# Mutational analysis of a nanobody designed against a DUF2750 protein

The target was a DUF2750 domain-containing protein from Sphingobacterium.

Target sequence: MGSLTKYVSKNDSPEFAIYIEDDDKVCYAYLWKEKKIVGDIWLYNSAPTPNEPEWNNKENLPFLNPAEFVKENLEPFNAWTPIEVTWDFGEEIVANIFLASRLIAKLKEGSFPGWSGLVTKNGPLALKL

Starting nanobody, numbered sequentially: QVQLVESGGGVVQAGGSLRLSCAASGSLPGSYIWAWYRQAPGNVRRLVAAISNTGGFINYEDSVRGRFTISRDNAENTVSLQMNSLKPEDTAIYYCNVFPLARLLRGDFESWGQGTQVTVSS

A model of the two together, with the target as the first chain:
């Protein structure tokens, strides 16, 4: 059981949207532009953070972000955590993702992946804010 | 749907080398990871090596570390596996796959190709 929510920019053409999906194991956000994903970012692990990537466990594909990258002692996030998305409209459109009123991710067109305040270093799932 | 075609397998003497290649059809949207897996007779398919689309994350199974090198060419939608110092234990069917990190896309990338046989004789 999971959740999927959509946050649409209100002032642009083309339209951008953030979709946030929590599948009870991991939460990701996706930046959409006109029916295709143009950016993505890991937001948090819902399941316990593994020490190593779980390549041979098909129930954990796609991947939980492993302990190497994840900041310890973070506030727990889950599908009930309040979400807010704001948009910066400048030279590039940037989505800002807040969980529990804390800025935890940024992404823009081409962010594969975007930036996270919840990681200690750059990895395949997030760049360090 | 993305289609994956592995090539470069064959029969080689122990200590020899092979280079496997894998091509994907179509665009590879989002953040993704290329991976090589292998399956020996009677065993489950297991990871050999993985590389992120940026090249910033590379992982090897312990038994191949130092002997195998994974690389990718995003412009050609290909991943390669250079296999040196081959051992009879490396005998298996080798499969590539590509995994989107965005879960909304996972259904498009859950199919496997036919693989390419690598046989290492002593």
């Amino acid at each position: 059981m999971g959740s999927l929510t959509k946050y649409v920019s209100k002032n642009d053409s083309p339209e951008f949207a953030i979709y946030i999906e929590d599948d009870d194991k991991v939460c990701y956000a996706y930046l959409w532009k006109e029916k295709k994903i143009v950016g993505d970012i890991w937001l948090y692990n819902s399941a316990p953070t593994p020490n190593e990537p779980e390549w041979n466990n098909k129930e954990n594909l796609p991947f939980l972000n492993p302990a190497e990258f994840v900041k310890e002692n973070l506030e727990p996030f889950n599908a009930w955590t309040p979400i807010e998305v704001t948009w910066d409209f400048g030279e590039e459109i940037v989505a800002n993702i807040f969980l529990a009123s804390r800025l935890i991710a940024k992404l823009k067109e081409g962010s594969f992946p975007g930036w996270s305040g919840l990681v200690t270093k750059n990895g395949p799932l997030a760049l360090k804010l | 749907q993305v289609q994956l075609v592995e090539s470069g397998g064959g029969v080689v003497q122990a200590g020899g080398s092979l280079r496997l290649s894998c091509a994907a059809s179509g665009s590879l949207p989002g953040s993704y990871i290329w991976a090589w897996y292998r399956q020996a007779p009677g065993n489950v398919r297991r990871l050999v090596a993985a590389i992120s689309n940026t090249g910033g994350f590379i992982n090897y199974e312990d038994s191949v570390r130092g002997r195998f090198t994974i690389s990718r060419d995003n412009a050609e939608n290909t991943v390669s596996l250079q296999m040196n110092s081959l051992k009879p234990e490396d005998t298996a069917i080798y499969y590539c796959n590509v995994f989107p990190l965005a879960r909304l896309l996972r259904g498009d990338f859950e199919s496997w190709g036919q693989g390419t046989q690598v046989t290492v004789s002593s």

All structures and outcomes described here came from computational prediction, and none was measured.

## Round 1: G55L/A102G

In the starting nanobody, G55 in CDR2 had no consistent contact with the target, while A102 in CDR3 lay against target Y30. The double mutation was predicted to boost binding, and this design became the template, the running best on which further mutations were made.

L55 packed against target P113, G123 and L127, whereas G102 only grazed target Y28 and Y30. Binder T54 also engaged target F112, and binder L104 reached target L4. Leucine plausibly covered an unused nonpolar patch, although the effects of the two mutations were not separated.

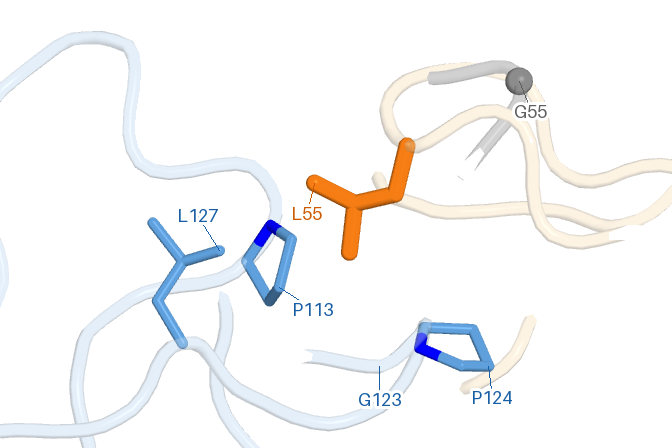
G55L near target P113, G123, P124 and L127, with the old binder laid onto the new pose (old side chain gray, new one orange, target residues blue). Only one of the repeated predictions is pictured each time, with dashes for its possible hydrogen bonds; the text goes by what most predictions agree on, which may be fewer bonds.

## Round 2: G30W/L105W

Binder G30 in CDR1 lightly touched target D40 and F112, and L105 in CDR3 had no stable partner. Computed binding went down sharply with the two tryptophans, so the template was kept.

Both rings packed against target I37, and W30 also met target F112 and hydrogen-bonded to D40. However, the backbone hydrogen bond from binder S31 to target D40 disappeared. The added bulk may have displaced the loops from a better arrangement.

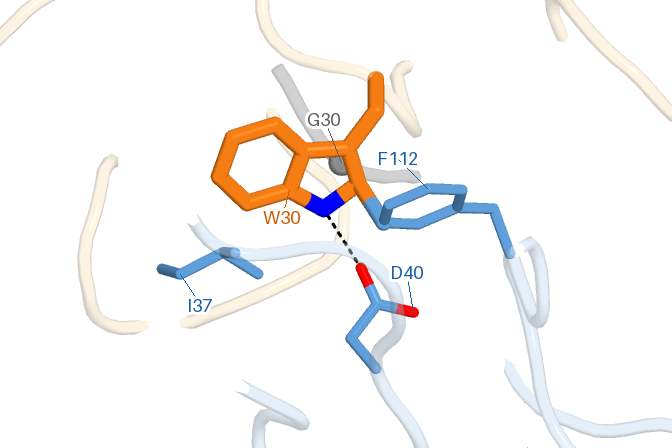
G30W beside target I37, D40 and F112.

## Round 3: R103P

R103 in CDR3 formed a salt bridge with target D23 and a hydrogen bond from its backbone to target Y30. Proline was computed to be favorable and was carried forward in the new template.

P103 gave up those polar interactions but packed against target E21, D23, V26 and Y28, and binder R106 gained contact with target P62. The compact ring probably fitted this surface while restraining the loop, which could outweigh the loss of a salt bridge.

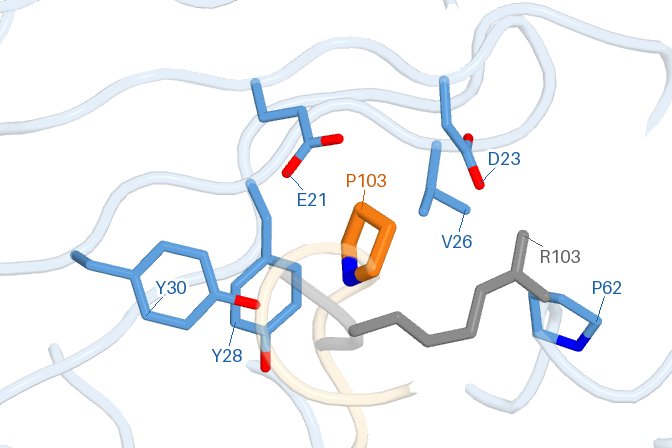
R103P among target E21, D23, V26, Y28 and Y30.

## Round 4: L101N

L101 in CDR3 rested on the target loop residues P124 and L125. Asparagine was predicted to diminish binding and was not retained.

N101 packed against target Y28 and L125, and hydrogen-bonded to Y28 through its own backbone and to the backbone of target P124. These bonds may not have repaid the cost of stripping water from an amide in nonpolar surroundings.

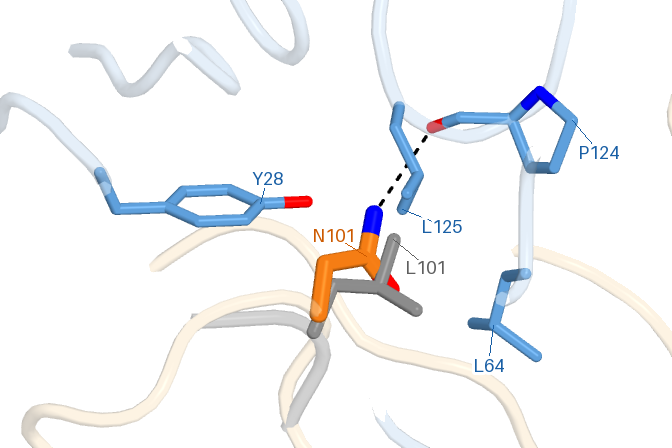
L101N with target Y28, L64, P124 and L125.

## Round 5: P100G/R106L

In CDR3, P100 made no lasting target contact, while R106 formed a salt bridge with target D23 and lay against P62. Together the mutations were computed to be unfavorable, leaving the template unchanged.

G100 likewise found no partner, and L106 merely brushed target E21 and I37. Binder N97 gained a hydrogen bond to target K58, but binder F99 lost target P62. Either the missing charge pair or a more flexible loop could have been responsible.

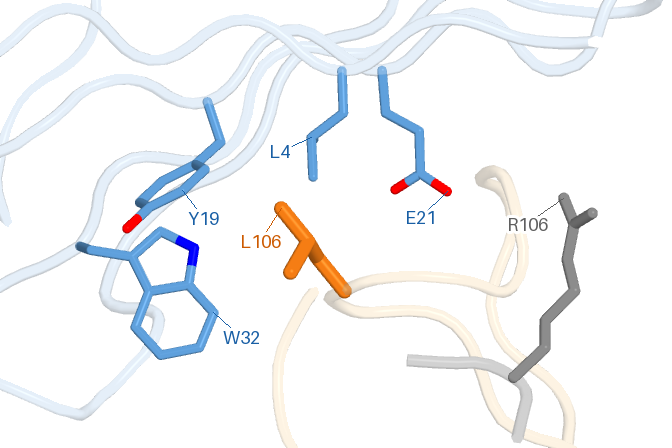
R106L near target L4, Y19, E21 and W32, with the old binder superposed on the new pose.

## Round 6: I33L

I33 in CDR1 packed against target W55. With leucine in its place, computed binding went down, and isoleucine stayed.

L33 kept W55 and added target F63, but contacts shifted across CDR3. Binder L101 and P103 gained interactions, while F99 lost target P62 and R106 lost its salt bridge to target D23. The differently branched side chain may thus have unsettled the neighboring loop.

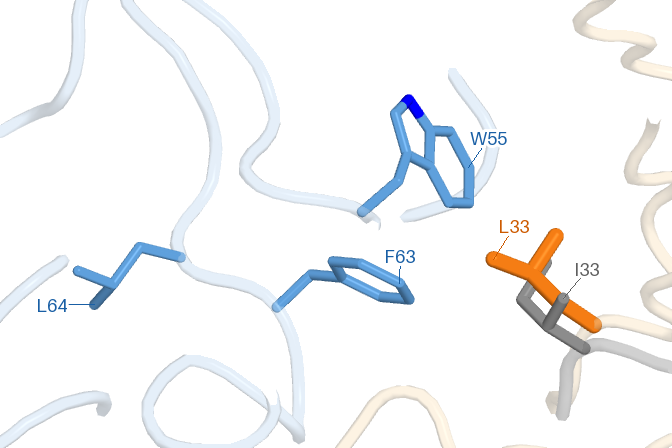
I33L beside target W55, F63 and L64.

## Round 7: P29T/T54S

P29 in CDR1 had no regular target contact, whereas T54 in CDR2 packed against target F112 and hydrogen-bonded to its backbone. Predicted binding was essentially unchanged, and the pair was not adopted.

T29 remained uninvolved. S54 preserved the hydrogen bond without the packing, and binder L101 lost touch with target L125. The threonine methyl group appeared to contribute little.

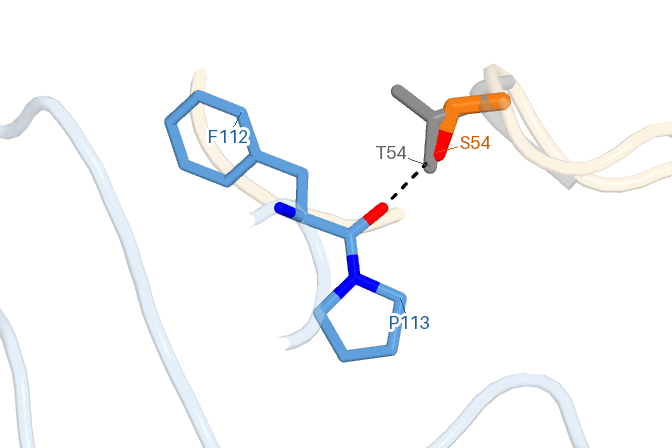
T54S next to target F112 and P113.

## Round 8: F99W

F99 in CDR3 lay across target L61 and P62. Enlarging it to tryptophan was predicted to diminish binding, so the template stood.

W99 contacted target K58 and L61 but not P62. The backbone of binder E110 gained a hydrogen bond to target K58, while binder N59 lost its packing against target W55. The larger ring probably could not settle where phenylalanine had.

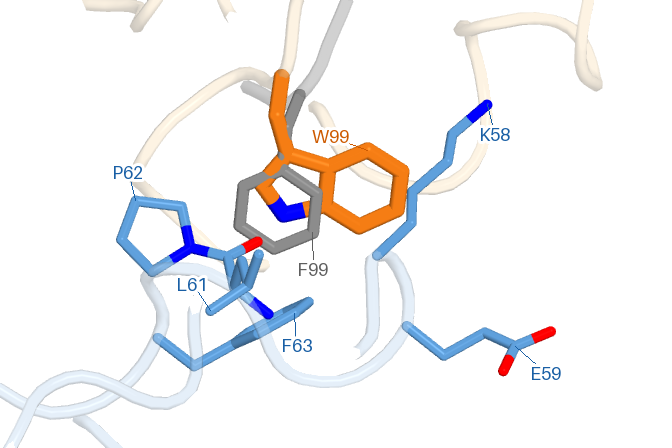
F99W with target K58, E59, L61, P62 and F63.

## Round 9: L101V

Binder L101, which touched target P124 and L125, was shortened to valine. The mutation was computed to be unfavorable and was discarded.

V101 packed against target Y28 instead of those loop residues. Nonpolar character alone seemed insufficient here without the reach of leucine.

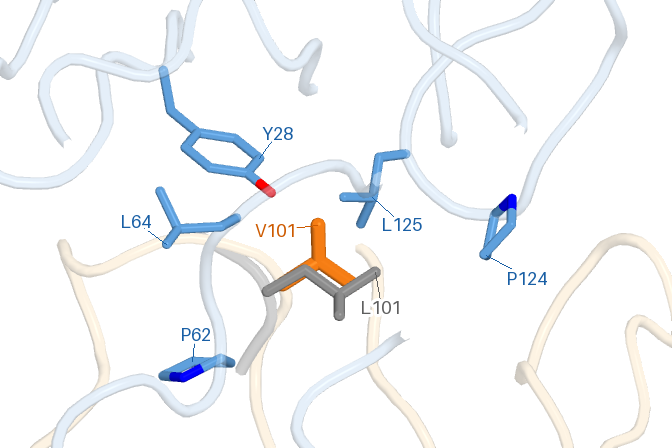
L101V near target Y28, P124 and L125.

## Round 10: T54S/P103R

Binder T54 engaged target F112, and binder P103 sat against target E21, D23, V26 and Y28. Computed binding went down substantially, and neither mutation was kept.

S54 made only glancing contact with target F112 and P113. R103 packed against target E21 and P62 and recovered its backbone hydrogen bond to Y30, though not the salt bridge. Rounds 3 and 7 pointed to the loss of proline as the likelier cause.

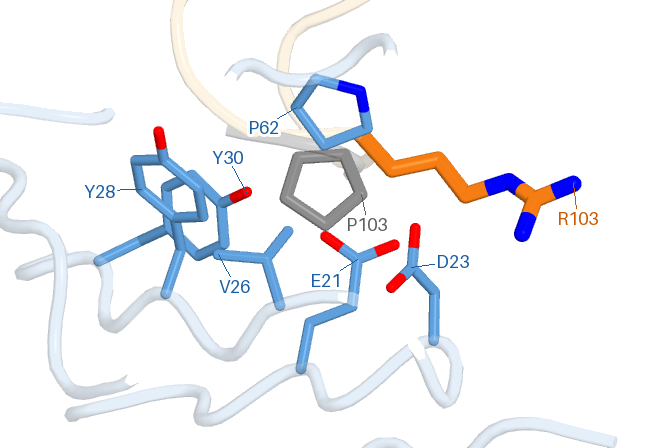
P103R among target E21, D23, V26, Y28, Y30 and P62.

## Round 11: P103I

Isoleucine replaced the binder proline that lay against target E21, D23, V26 and Y28. This was predicted to diminish binding greatly, and P103 remained in the template.

I103 still packed broadly, against target E21, D22, D23 and V26, and its backbone bonded to target Y30, but Y28 was no longer contacted. As with arginine, the missing feature may have been the fit against Y28, the backbone restraint of proline, or both.

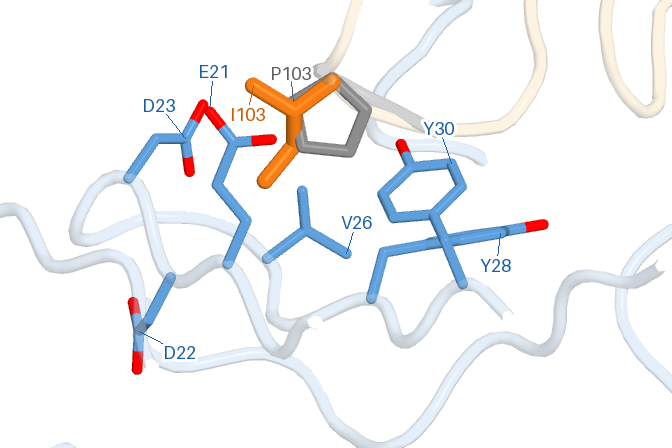
P103I with target E21, D22, D23, V26, Y28 and Y30.

## Round 12: L101I/R106K

Binder L101 contacted target P124 and L125, and binder R106 paired with target D23 while touching P62. The combination was computed to be unfavorable and was set aside.

I101 packed against target Y28 and L125, losing P124. K106 switched to a salt bridge with target E59 and packed against F63. Although hydrophobicity and charge were conserved, both positions changed partners, suggesting that shape mattered at one or both.

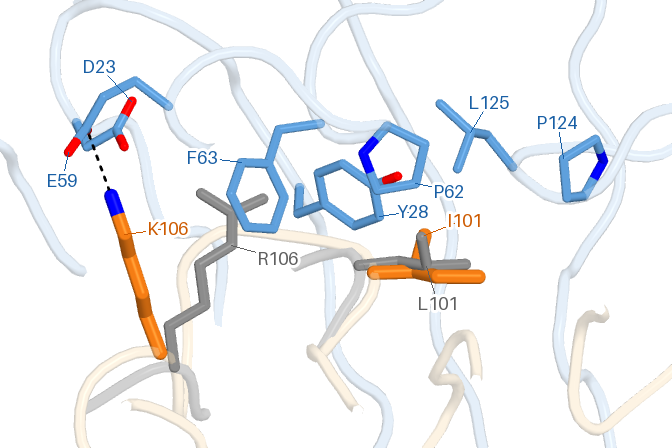
L101I/R106K near target D23, Y28, E59, P62, F63, P124 and L125.

## Round 13: L55I/L101S

Binder L55 rested on target P113 and L127, and binder L101 on target P124 and L125. A large drop in computed binding followed, so both leucines were retained.

I55 moved onto target G123 and P124, while S101 offered only a backbone hydrogen bond to target Y28. Binder R106 also lost target P62. Reduced nonpolar packing at position 101 would fit rounds 4 and 9, but L55I may have shared in the effect.

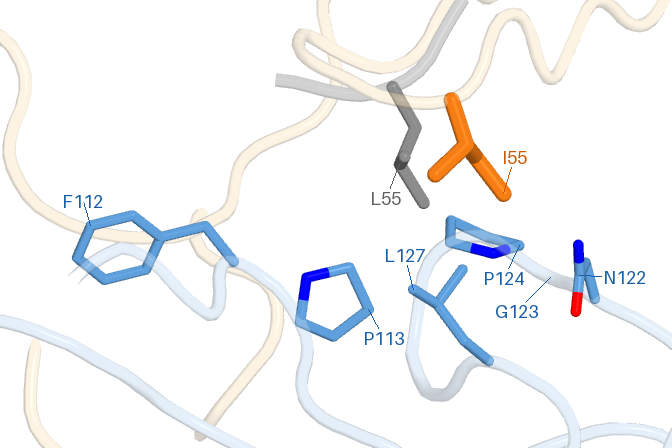
L55I beside target P113, G123, P124 and L127.

## Round 14: T54A

Binder T54, which packed against target F112 and bonded to its backbone, was trimmed to alanine. The mutation was computed to be roughly neutral, and the template kept threonine.

A54 lost the hydrogen bond and scarcely reached F112. These interactions therefore seemed dispensable, an example of a modelled contact that adds little to predicted binding.

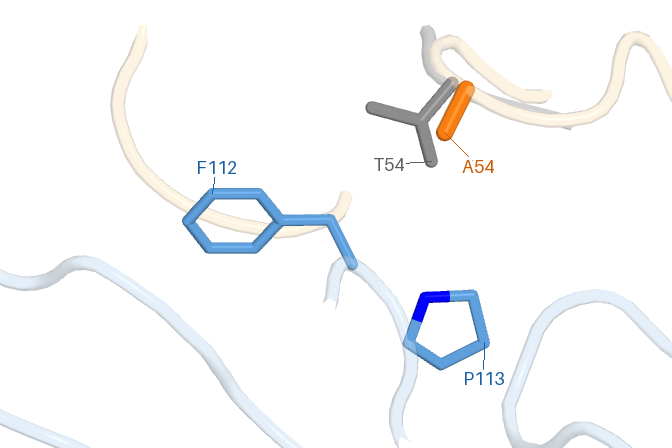
T54A next to target F112 and P113.

## Round 15: F99M

The ring of binder F99 spanned target L61 and P62. Methionine was predicted to diminish binding and was not carried forward.

M99 held only L61, and the salt bridge from binder R106 to target D23 was lost. Since tryptophan had also given up P62, a phenyl ring may have had the most suitable size and shape for this patch.

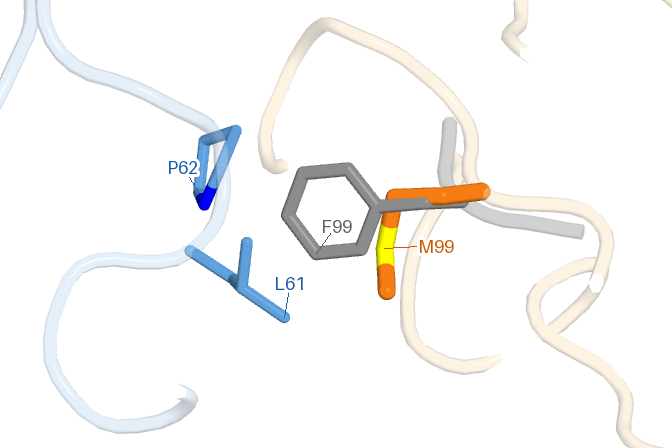
F99M with target L61 and P62.

## Round 16: L101G

This mutation removed the binder side chain that packed against target P124 and L125. It was computed to be strongly unfavorable, and the template was unaltered.

The variant could not be placed reliably on the target, so no new contacts could be assigned. Lost packing and a looser CDR3 were both plausible explanations.

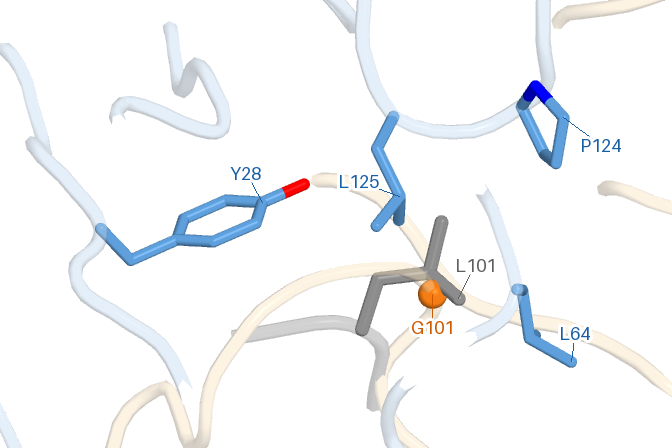
L101G laid onto the template's pose, near target Y28, L64, P124 and L125.

## Round 17: G30S

Binder G30 was only in marginal contact with target D40 and F112. With serine, computed binding went down steeply, and glycine was kept.

S30 just grazed F112, binder L104 gained target I37, and binder F99 lost target P62. These small shifts did not explain so large an effect. CDR1 may have relied on a backbone conformation that glycine adopts more readily than other residues.

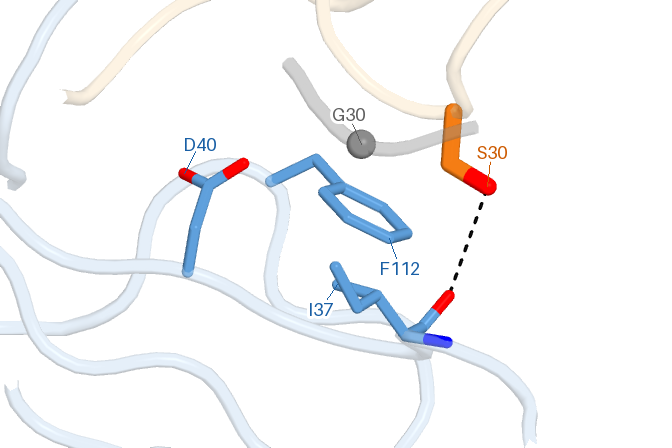
G30S beside target I37, D40 and F112.

## Round 18: G30Y/S31G

Binder G30 skimmed target D40 and F112, while S31 hydrogen-bonded to D40 through its backbone and side chain. The pair was predicted to diminish binding and was rejected.

Y30 packed against target I37 and F112, but G31 lost the bonds to D40. New aromatic packing apparently did not make up for the loss of those bonds, of glycine at position 30, or of both.

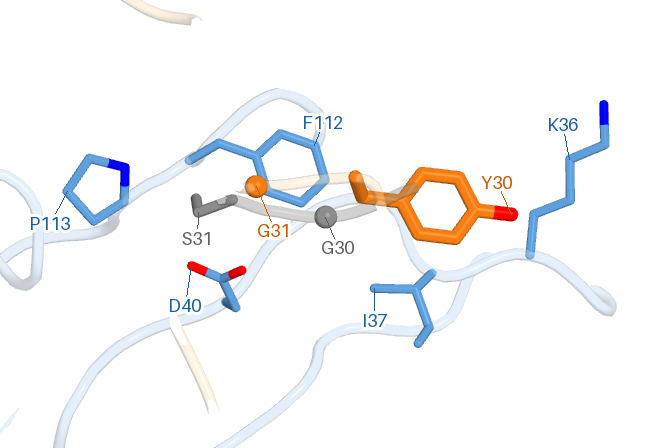
G30Y/S31G with target K36, I37, D40, F112 and P113.

## Final design and target preferences

The best design was the template from round 3, carrying G55L/A102G/R103P. It was predicted to bind far better than the starting nanobody, and its interface was modelled with moderate confidence.

Final sequence: QVQLVESGGGVVQAGGSLRLSCAASGSLPGSYIWAWYRQAPGNVRRLVAAISNTLGFINYEDSVRGRFTISRDNAENTVSLQMNSLKPEDTAIYYCNVFPLGPLLRGDFESWGQGTQVTVSS

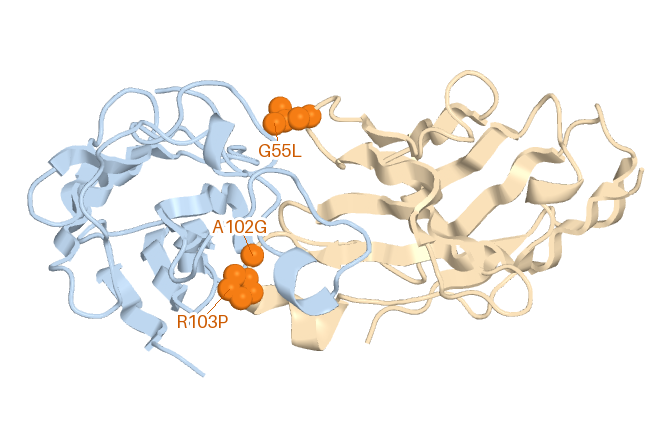
The final complex, with the target pale blue, the binder pale orange and the side chains that differ from the start as orange spheres.

The predictions favored closely fitted nonpolar side chains in CDR3: phenylalanine at 99 against target L61 and P62, leucine at 101 against target P124 and L125, and proline at 103 against target E21, D23, V26 and Y28. Leucine at binder position 55, covering target P113 and L127, was favored jointly with glycine at 102. Isoleucine was preferred to leucine at 33, against target W55, which was also contacted by the untested binder residues Y37, L47, A50 and N59.

The favored model also retained glycine at 30, hydrogen bonds from S31 to target D40 and a salt bridge from R106 to target D23, although S31 and R106 were never mutated alone. Binder position 54 tolerated alanine, and P29T/T54S was also neutral.

The predictions argued against replacing binder G30 or P103, placing shorter, polar or β-branched residues at 101, and exchanging F99 for a bulkier or more flexible side chain. New contacts often came at the expense of existing ones, and even conservative mutations could lower computed binding.